The target is Polyketide cyclase / dehydrase and lipid transport.

Target sequence: MNQIEVFEEIDAPPDVVWDVLLEFESYPEWNPFVRAIEGEPTEGEQLRIRIEPPGARGMTVNPEVVAVEEHRRLVWLGRLVVPFVFDGYHEFHLEPINNGERTRLLHRETVRGALVPLLFDRDALEAGFAVMNAAVKQRAEARVELAN

Starting minibinder sequence: QYTAEERAMFKGFRMVFSDNDDDPNEIDISIEEIDRKLAAARELLAAADPGSIDAFLYRAFIKFLEKTKKEKLKGNYRVDFDQ

Co-folded model of the target and the binder:
């Protein structure tokens, strides 16, 4: 399957989780998978992202921001050279649960293209998504604890 | 020599396999991994329509890996695809 989908339930409201996701400058301090993000979280802008999946080769990607829907949805699309060679559609969705006191985070990547069988390391990326989701959870929950 | 289309693909491939953002010509892939990917790419190429865009992409990837392997066997960690 050309899709990775990892969920996380977080004891923080969506606006807190969103702030953690969008504070790109802090990623090197806490995010074990996405080691750096450079660029603006604005539709049409190109980002420079360093990822280091557990047990696999790290890489730098330059996706375009496709959607920034405050407190709800962040999406970027990476394309190797031209469309349909290796495209990665990367999504974060925040669903409010428990009357908005908690968040269900969906972290999803959909890939397509001729080079997918040669370039797509599903297991490494899925492990990376899981460790990132756990780190987002920890950071967001810590912010709620401090506010209380 | 490489065509303009091939050089564009190689630039993209360097982004995938380089571990050094300041020097994308420094390719970080083992010989063992290169050989594994070459075998897979050759199988995909053999199954592709010879005139298709997929066949072009598989041939470009094979060229990239073969050049990289040749340089690494010489002890070179930098691979220049502009010539």
């Amino acid at each position: 399957m050309n899709q990775i989908e990892v969920f996380e339930e977080i004891d923080a409201p969506p606006d807190v989780v969103w702030d953690v996701l969008l504070e790109f400058e802090s990623y090197p301090e806490w995010n074990p998978f996405v080691r750096a993000i450079e660029g603006e979280p604005t539709e049409g802008e190109q980002l420079r992202i360093r990822i280091e999946p557990p047990g696999a080769r790290g890489m730098t990607v330059n996706p375009e921001v496709v959607a920034v829907e405050e407190h709800r949805r962040l999406v970027w699309l990476g394309r190797l050279v031209v469309p349909f060679v290796f495209d990665g559609y990367h999504e974060f969705h925040l669903e409010p649960i428990n009357n908005g006191e908690r968040t269900r985070l969906l972290h999803r990547e959909t890939v397509r293209g001729a080079l997918v069988p040669l370039l797509f390391d599903r297991d490494a990326l899925e492990a990376g998504f899981a460790v990132m989701n756990a780190a987002v959870k920890q950071r967001a929950e810590a912010r709620v604890e401090l506010a209380n | 020599q490489y065509t303009a289309e091939e050089r564009a693909m190689f630039k993209g491939f360097r982004m995938v396999f380089s571990d050094n953002d300041d020097d994308p010509n420094e390719i970080d892939i083992s010989i063992e991994e290169i050989d594994r990917k070459l075998a897979a790419a050759r199988e995909l190429l053999a199954a592709a329509d010879p005139g298709s865009i997929d066949a072009f992409l598989y041939r470009a990837f094979i060229k990239f890996l073969e050049k990289t392997k040749k340089e690494k066997l010489k002890g070179n960690y930098r691979v220049d695809f502009d010539q």

All structures and binding changes described here are a computational model's predictions, not experimental observations.

## Step 1: Positions 17 and 37

What does Phe17Glu + Lys37Arg do to the starting binder?

Result: Predicted affinity falls sharply, and the model cannot place the variant reliably. Originally, Phe17 in binder helix 1 rests against target Arg57 and Leu119, while Lys37 in binder helix 2 hydrogen-bonds to the backbone of target Leu118. Trading a ring for a charge beside leucine may be costly, though either replacement could be responsible.

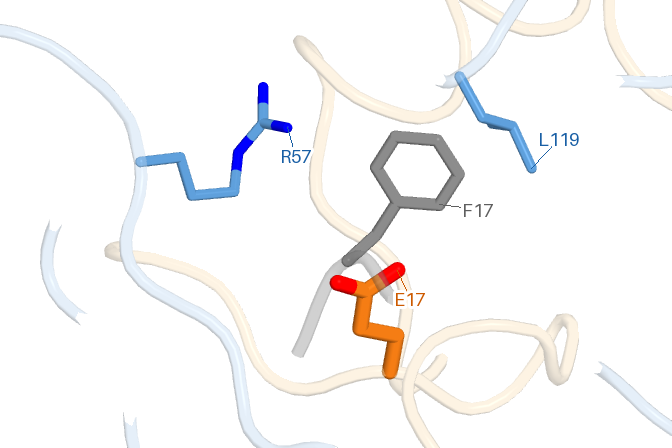
Phe17Glu overlaid on the earlier pose, with the old side chain gray, the new one orange, and target Arg57 and Leu119 blue. Here and below, any dashes link polar atoms that lie close in one sampled model; a bond that most other predictions lack is treated as absent in the text.

## Step 2: Positions 16 and 57

How does Val16Ile + Leu57Ala compare with the start?

Result: Predicted binding is improved, making this the current lead. Binder Ile16 keeps valine's contacts with target Met59 and Leu80, while position 57, in helix 3, shifts from target Val85 to Leu115. Binder Ile53 now meets target Val85, and binder Met15 gains a backbone-to-backbone hydrogen bond with target Thr60. The smaller alanine may let the helices settle closer.

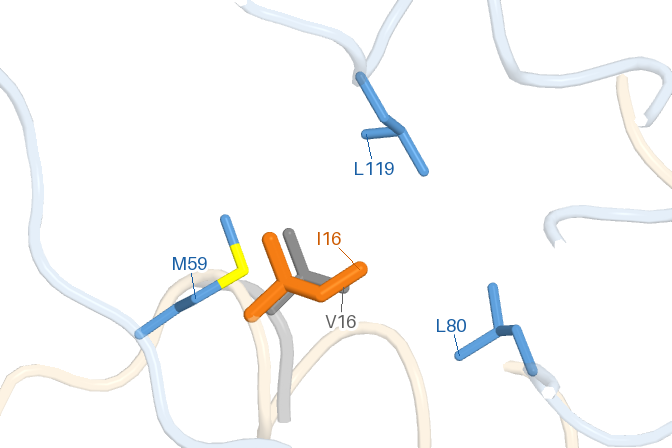
Val16Ile with target Met59, Leu80 and Leu119.

## Step 3: Positions 12 and 19

What follows from Gly12Tyr + Asp19Ser?

Result: Predicted affinity falls. In binder helix 1, tyrosine leans on target Leu80, which glycine only grazes, but binder Ile16 loses that same contact. Serine gives up the binder loop's Asp19 salt bridge to target Arg50. The added bulk may displace existing packing.

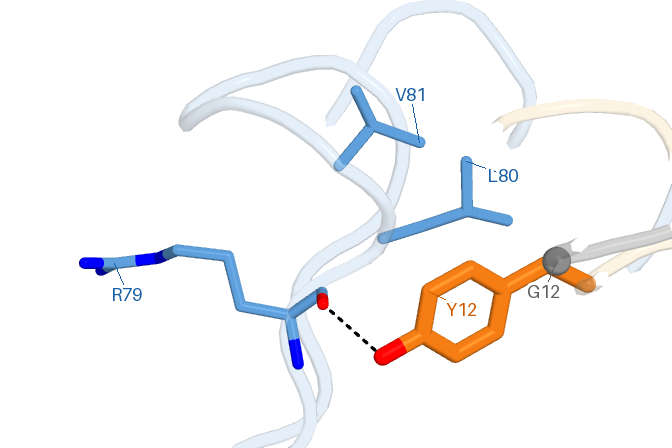
Gly12Tyr with target Arg79, Leu80 and Val81.

## Step 4: Positions 12 and 37

How does Gly12Phe + Lys37Val fare?

Result: By the model, the variant is far less likely to bind, and its placement is uncertain. Valine's side chain cannot reproduce lysine's hydrogen bond to the backbone of target Leu118, and phenylalanine may crowd target Leu80.

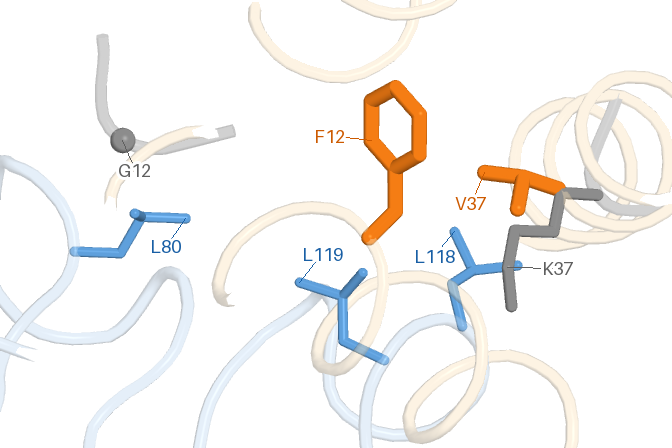
Gly12Phe + Lys37Val overlaid on the earlier pose, with target Leu80, Leu118 and Leu119.

## Step 5: Positions 44 and 54

What is the effect of Leu44Ser + Asp54Glu?

Result: Predicted binding is greatly reduced, with no dependable pose. In the current lead, binder Leu44 in helix 2 covers target Pro117 and Leu118, and binder Asp54 in helix 3 touches target Ala114. Small, polar serine probably covers this nonpolar patch poorly, and the longer glutamate may also contribute.

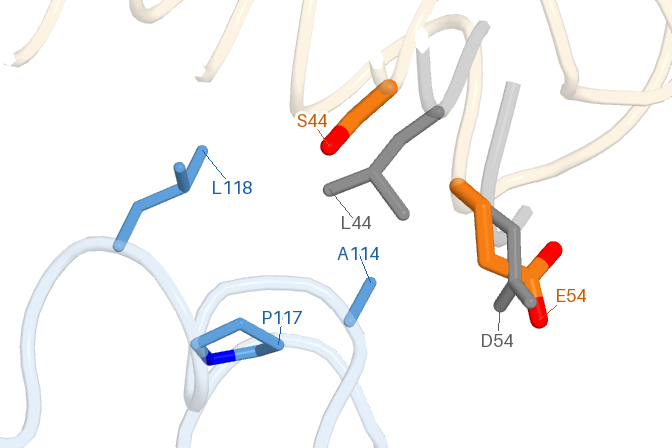
Leu44Ser + Asp54Glu with target Ala114, Pro117 and Leu118.

## Step 6: Positions 15 and 41

Does Met15Ser + Ala41Leu help or hurt?

Result: Predicted affinity falls. Serine in binder helix 1 still hydrogen-bonds to the backbone of target Thr60, but lacks methionine's packing against target Val61 and Asn62. Binder Leu41, in helix 2, touches target Leu118 as alanine does, while binder Tyr58 loses that contact, perhaps through crowding.

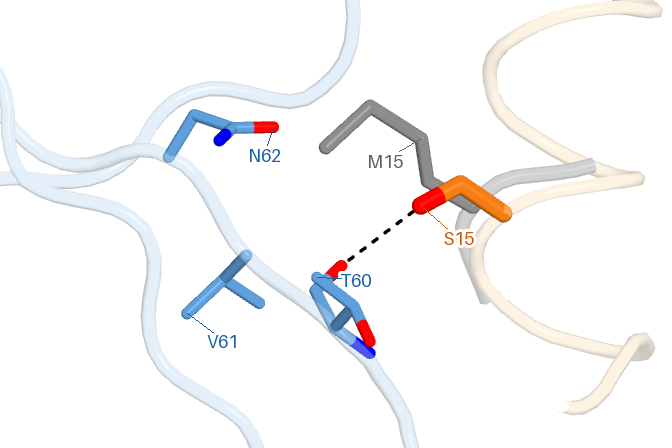
Met15Ser with target Thr60, Val61 and Asn62.

## Step 7: Positions 15 and 29

What happens with Met15Tyr + Ile29Asp?

Result: Predicted affinity falls steeply, and the model settles on no trustworthy arrangement. In the current lead, binder loop residue Ile29 lies against target Arg57. Aspartate offers an opposite charge but little nonpolar surface, which may matter more here. Tyrosine could also disturb the backbone pairing with target Thr60.

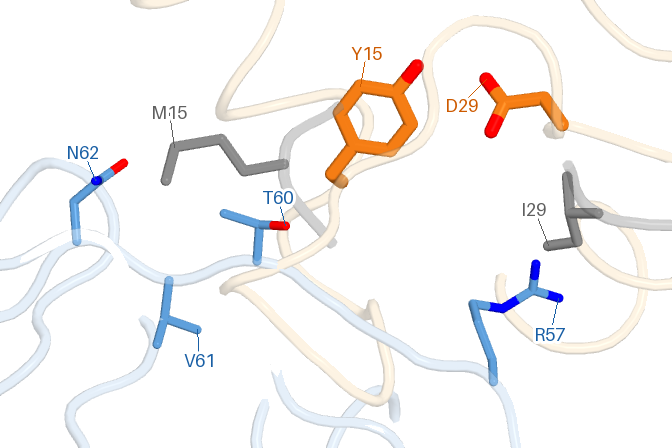
Met15Tyr + Ile29Asp overlaid on the earlier pose, with target Arg57, Thr60, Val61 and Asn62.

## Step 8: Positions 58 and 61

How does the binder respond to Tyr58Leu + Phe61Ile?

Result: Predicted binding is reduced. In binder helix 3, Tyr58 hydrogen-bonds to the backbone of target Ala114 and contacts target Ala114, Leu115 and Leu118. Leucine, lacking a hydroxyl, keeps only the Leu115 contact. Binder Ile61 retains target Leu118 but trades Leu119 for Leu115. The rings seem better able to span this patch.

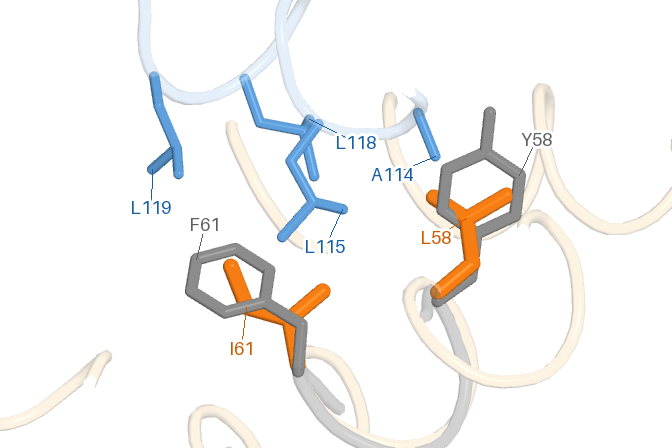
Tyr58Leu + Phe61Ile with target Ala114, Leu115, Leu118 and Leu119.

## Step 9: Positions 17 and 37

What does Phe17Trp + Lys37Phe do?

Result: The model finds binding much less likely and gives no reliable pose. Tryptophan may be too large for phenylalanine's place beside target Arg57 and Leu119, and the binder loses the lysine that hydrogen-bonds to target Leu118.

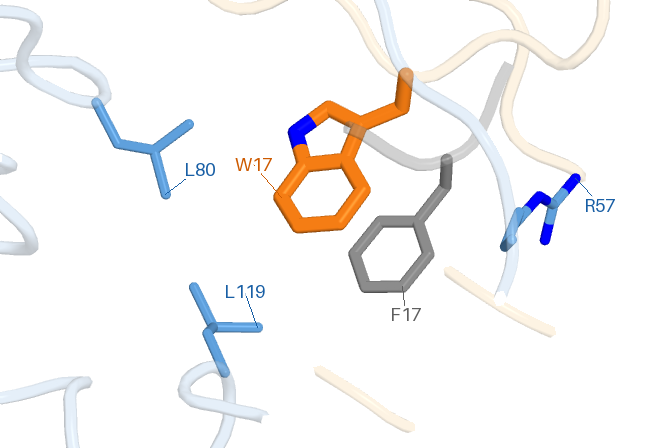
Phe17Trp with target Arg57, Leu80 and Leu119.

## Step 10: Positions 20 and 28

How does Asn20Lys + Asp28Ala fare?

Result: Predicted affinity rises, and both loop replacements enter the current lead. Binder Lys20 just brushes target Arg50, where asparagine has no lasting contact. Binder Ala28 keeps aspartate's hydrogen bond to target Arg57, which uses the binder's backbone. Binder Asp19 and Asp21 lose salt bridges to target Arg50, so the contacts do not readily explain the gain.

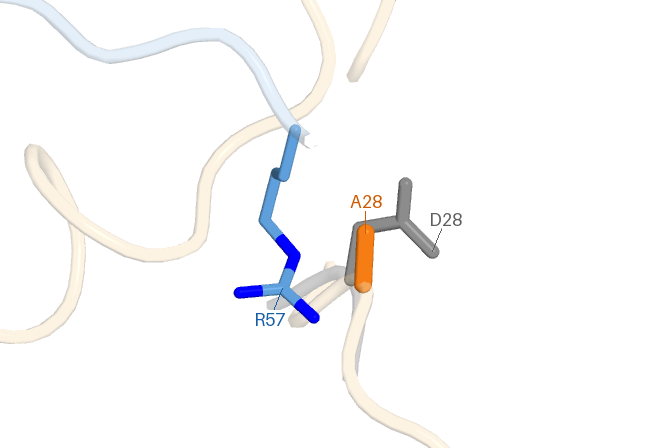
Asp28Ala with target Arg57.

## Step 11: Positions 19 and 57

What follows from Asp19Ala + Ala57Asp?

Result: Predicted binding is greatly reduced. Binder position 19 loses only a marginal contact with target Arg50. Binder Asp57 leaves alanine's partners, target Val85 and Leu115, for Ala114, and the backbone pairing with target Thr60 disappears. A charge probably suits that nonpolar site poorly.

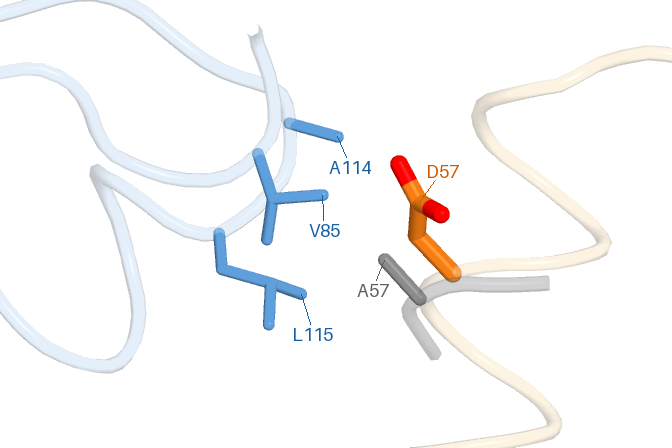
Ala57Asp with target Val85, Ala114 and Leu115.

## Step 12: Positions 20 and 54

Does Lys20Tyr + Asp54Met help or hurt?

Result: Predicted affinity falls sharply. Binder Tyr20 does more than lysine, hydrogen-bonding to target Glu38 and resting on target Arg48 and Arg50, while binder Met54 still touches target Ala114. However, the backbone pairing with target Thr60 breaks, and binder Ile53 and Ala57 leave target Val85. These losses may outweigh the new contacts.

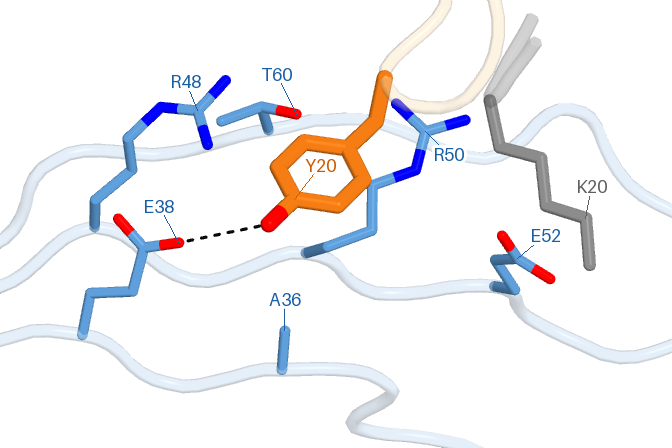
Lys20Tyr with nearby target residues, including Glu38, Arg48 and Arg50.

## Step 13: Positions 13 and 26

What is the effect of Phe13Leu + Glu26Gly?

Result: The variant is more likely to bind, by the model, and becomes the current lead. Leu13 in binder helix 1 keeps target Leu80 but releases target Leu115, which binder Phe61 picks up. Binder Met9 and Ile16 gain target Leu80 and Phe86, respectively, suggesting that leucine makes room for its neighbors. Binder loop position 26 has no stable target contact before or after.

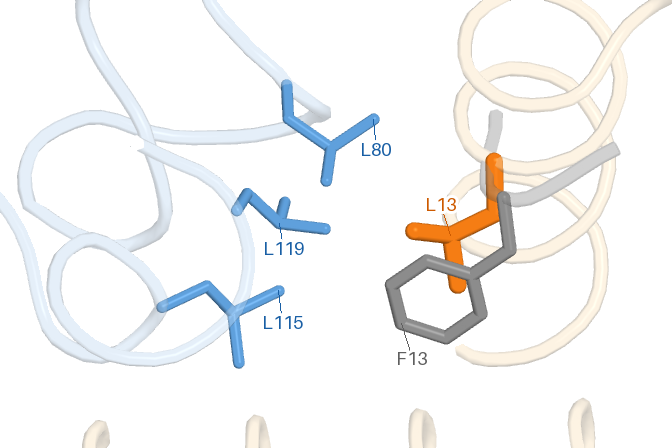
Phe13Leu with target Leu80, Leu115 and Leu119.

## Step 14: Positions 44 and 57

What happens with Leu44Ile + Ala57Val?

Result: Predicted binding is strongly reduced. Binder Ile44 keeps target Leu118 but loses Pro117. Binder Val57 adds target Ala114 to alanine's contacts, yet helix 1 loses packing against target Leu80, Val81 and Phe86. Even modest changes in size and branching can apparently unsettle the fit.

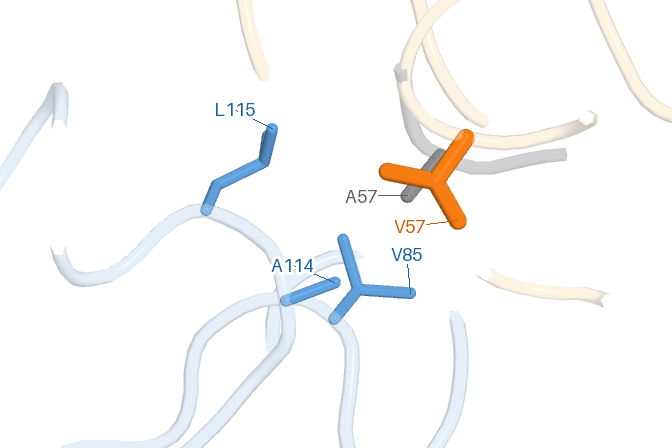
Ala57Val with target Val85, Ala114 and Leu115.

## Step 15: Positions 12 and 18

How does Gly12Phe + Ser18Tyr compare with the current lead?

Result: Predicted affinity falls a long way. Unlike glycine, binder Phe12 presses against target Leu80, Phe86 and Leu119, but seemingly displaces binder Leu13 and Ile16 from the first two. In the binder loop, tyrosine forfeits serine's hydrogen bonds to target Arg50 and Thr60.

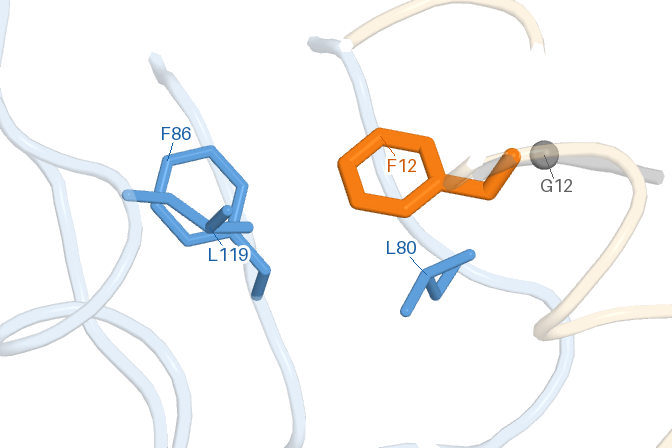
Gly12Phe with target Leu80, Phe86 and Leu119.

## Step 16: Positions 13 and 22

What does Leu13Val + Asp22Ala do?

Result: Binding becomes far less likely, by the model, and the pose shifts. The shorter valine only skims target Leu80 and Leu115, while alanine removes the binder loop's Asp22 salt bridge to target Arg48. The backbone pairing with target Thr60 also goes.

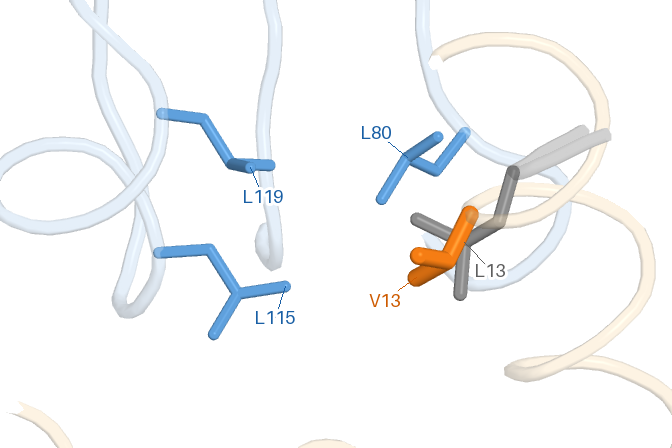
Leu13Val with target Leu80, Leu115 and Leu119.

## Step 17: Positions 13 and 18

How does Leu13Ile + Ser18Lys fare?

Result: Predicted binding is reduced. Isoleucine, like valine, scarcely reaches target Leu80, suggesting that branching near the backbone fits less well than leucine's shape. Binder Lys18 keeps serine's backbone hydrogen bond to target Arg50 but loses its other hydrogen bonds and brings a like charge near target Arg48.

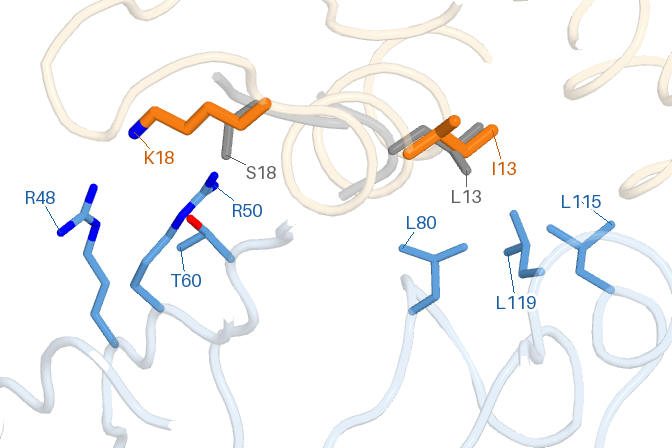
Leu13Ile + Ser18Lys with nearby target residues, including Arg48, Arg50, Thr60 and Leu80.

## Step 18: Positions 57 and 58

What follows from Ala57Glu + Tyr58Leu?

Result: Predicted affinity falls sharply. Binder Glu57 puts a charge against target Val85 and trades target Leu115 for Ala114. Binder Leu58 loses tyrosine's hydrogen bond and only grazes target Ala114, Leu115 and Leu118. Both plausibly weaken the fit, and helix 1 loses contacts too.

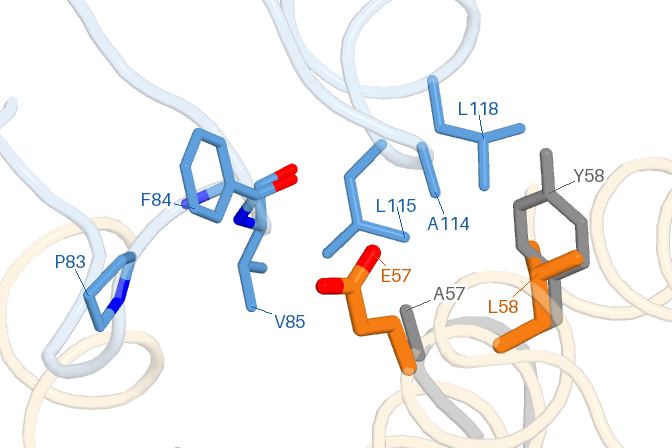
Ala57Glu + Tyr58Leu with nearby target residues, including Val85, Ala114, Leu115 and Leu118.

## What the predictions favor

The best design overall comes from step 13 and carries Phe13Leu + Val16Ile + Asn20Lys + Glu26Gly + Asp28Ala + Leu57Ala. Its predicted binding is far better than the start's, and its interface is modelled with confidence.

Final sequence: QYTAEERAMFKGLRMIFSDKDDDPNGIAISIEEIDRKLAAARELLAAADPGSIDAFAYRAFIKFLEKTKKEKLKGNYRVDFDQ

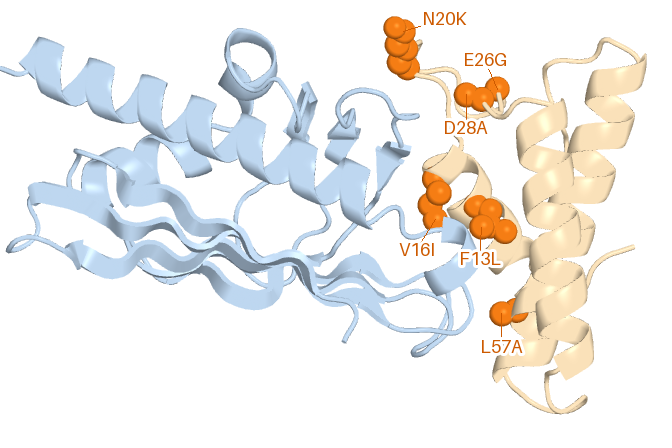
The whole final complex, with the target pale blue, the binder pale orange and side chains that differ from the start as orange spheres.

Because the replacements come in pairs, preferences at single positions are inferences. The predictions favor closely fitted nonpolar side chains over target Leu80, Val85, Leu115, Leu118 and Leu119. On the binder, that means aliphatic Met9, Leu13, Ile16 and Leu44, aromatic Phe17, Tyr58 and Phe61, and small residues at 12, 41 and 57.

Around this core, they favor hydrogen bonds from binder Met15, Lys37 and Tyr58 to the target backbone, and from a small, polar binder Ser18 to target Arg50 and Thr60. Acidic binder Asp22 and Glu33 pair with target Arg48 and Arg57, respectively.

In the binder, the predictions argue against rings at 12, valine or isoleucine at 13, bulk or charge at 18 and 57, and leucine at 58. They also disfavor new contacts that come at the expense of helix 1's packing or its backbone pairing with target Thr60.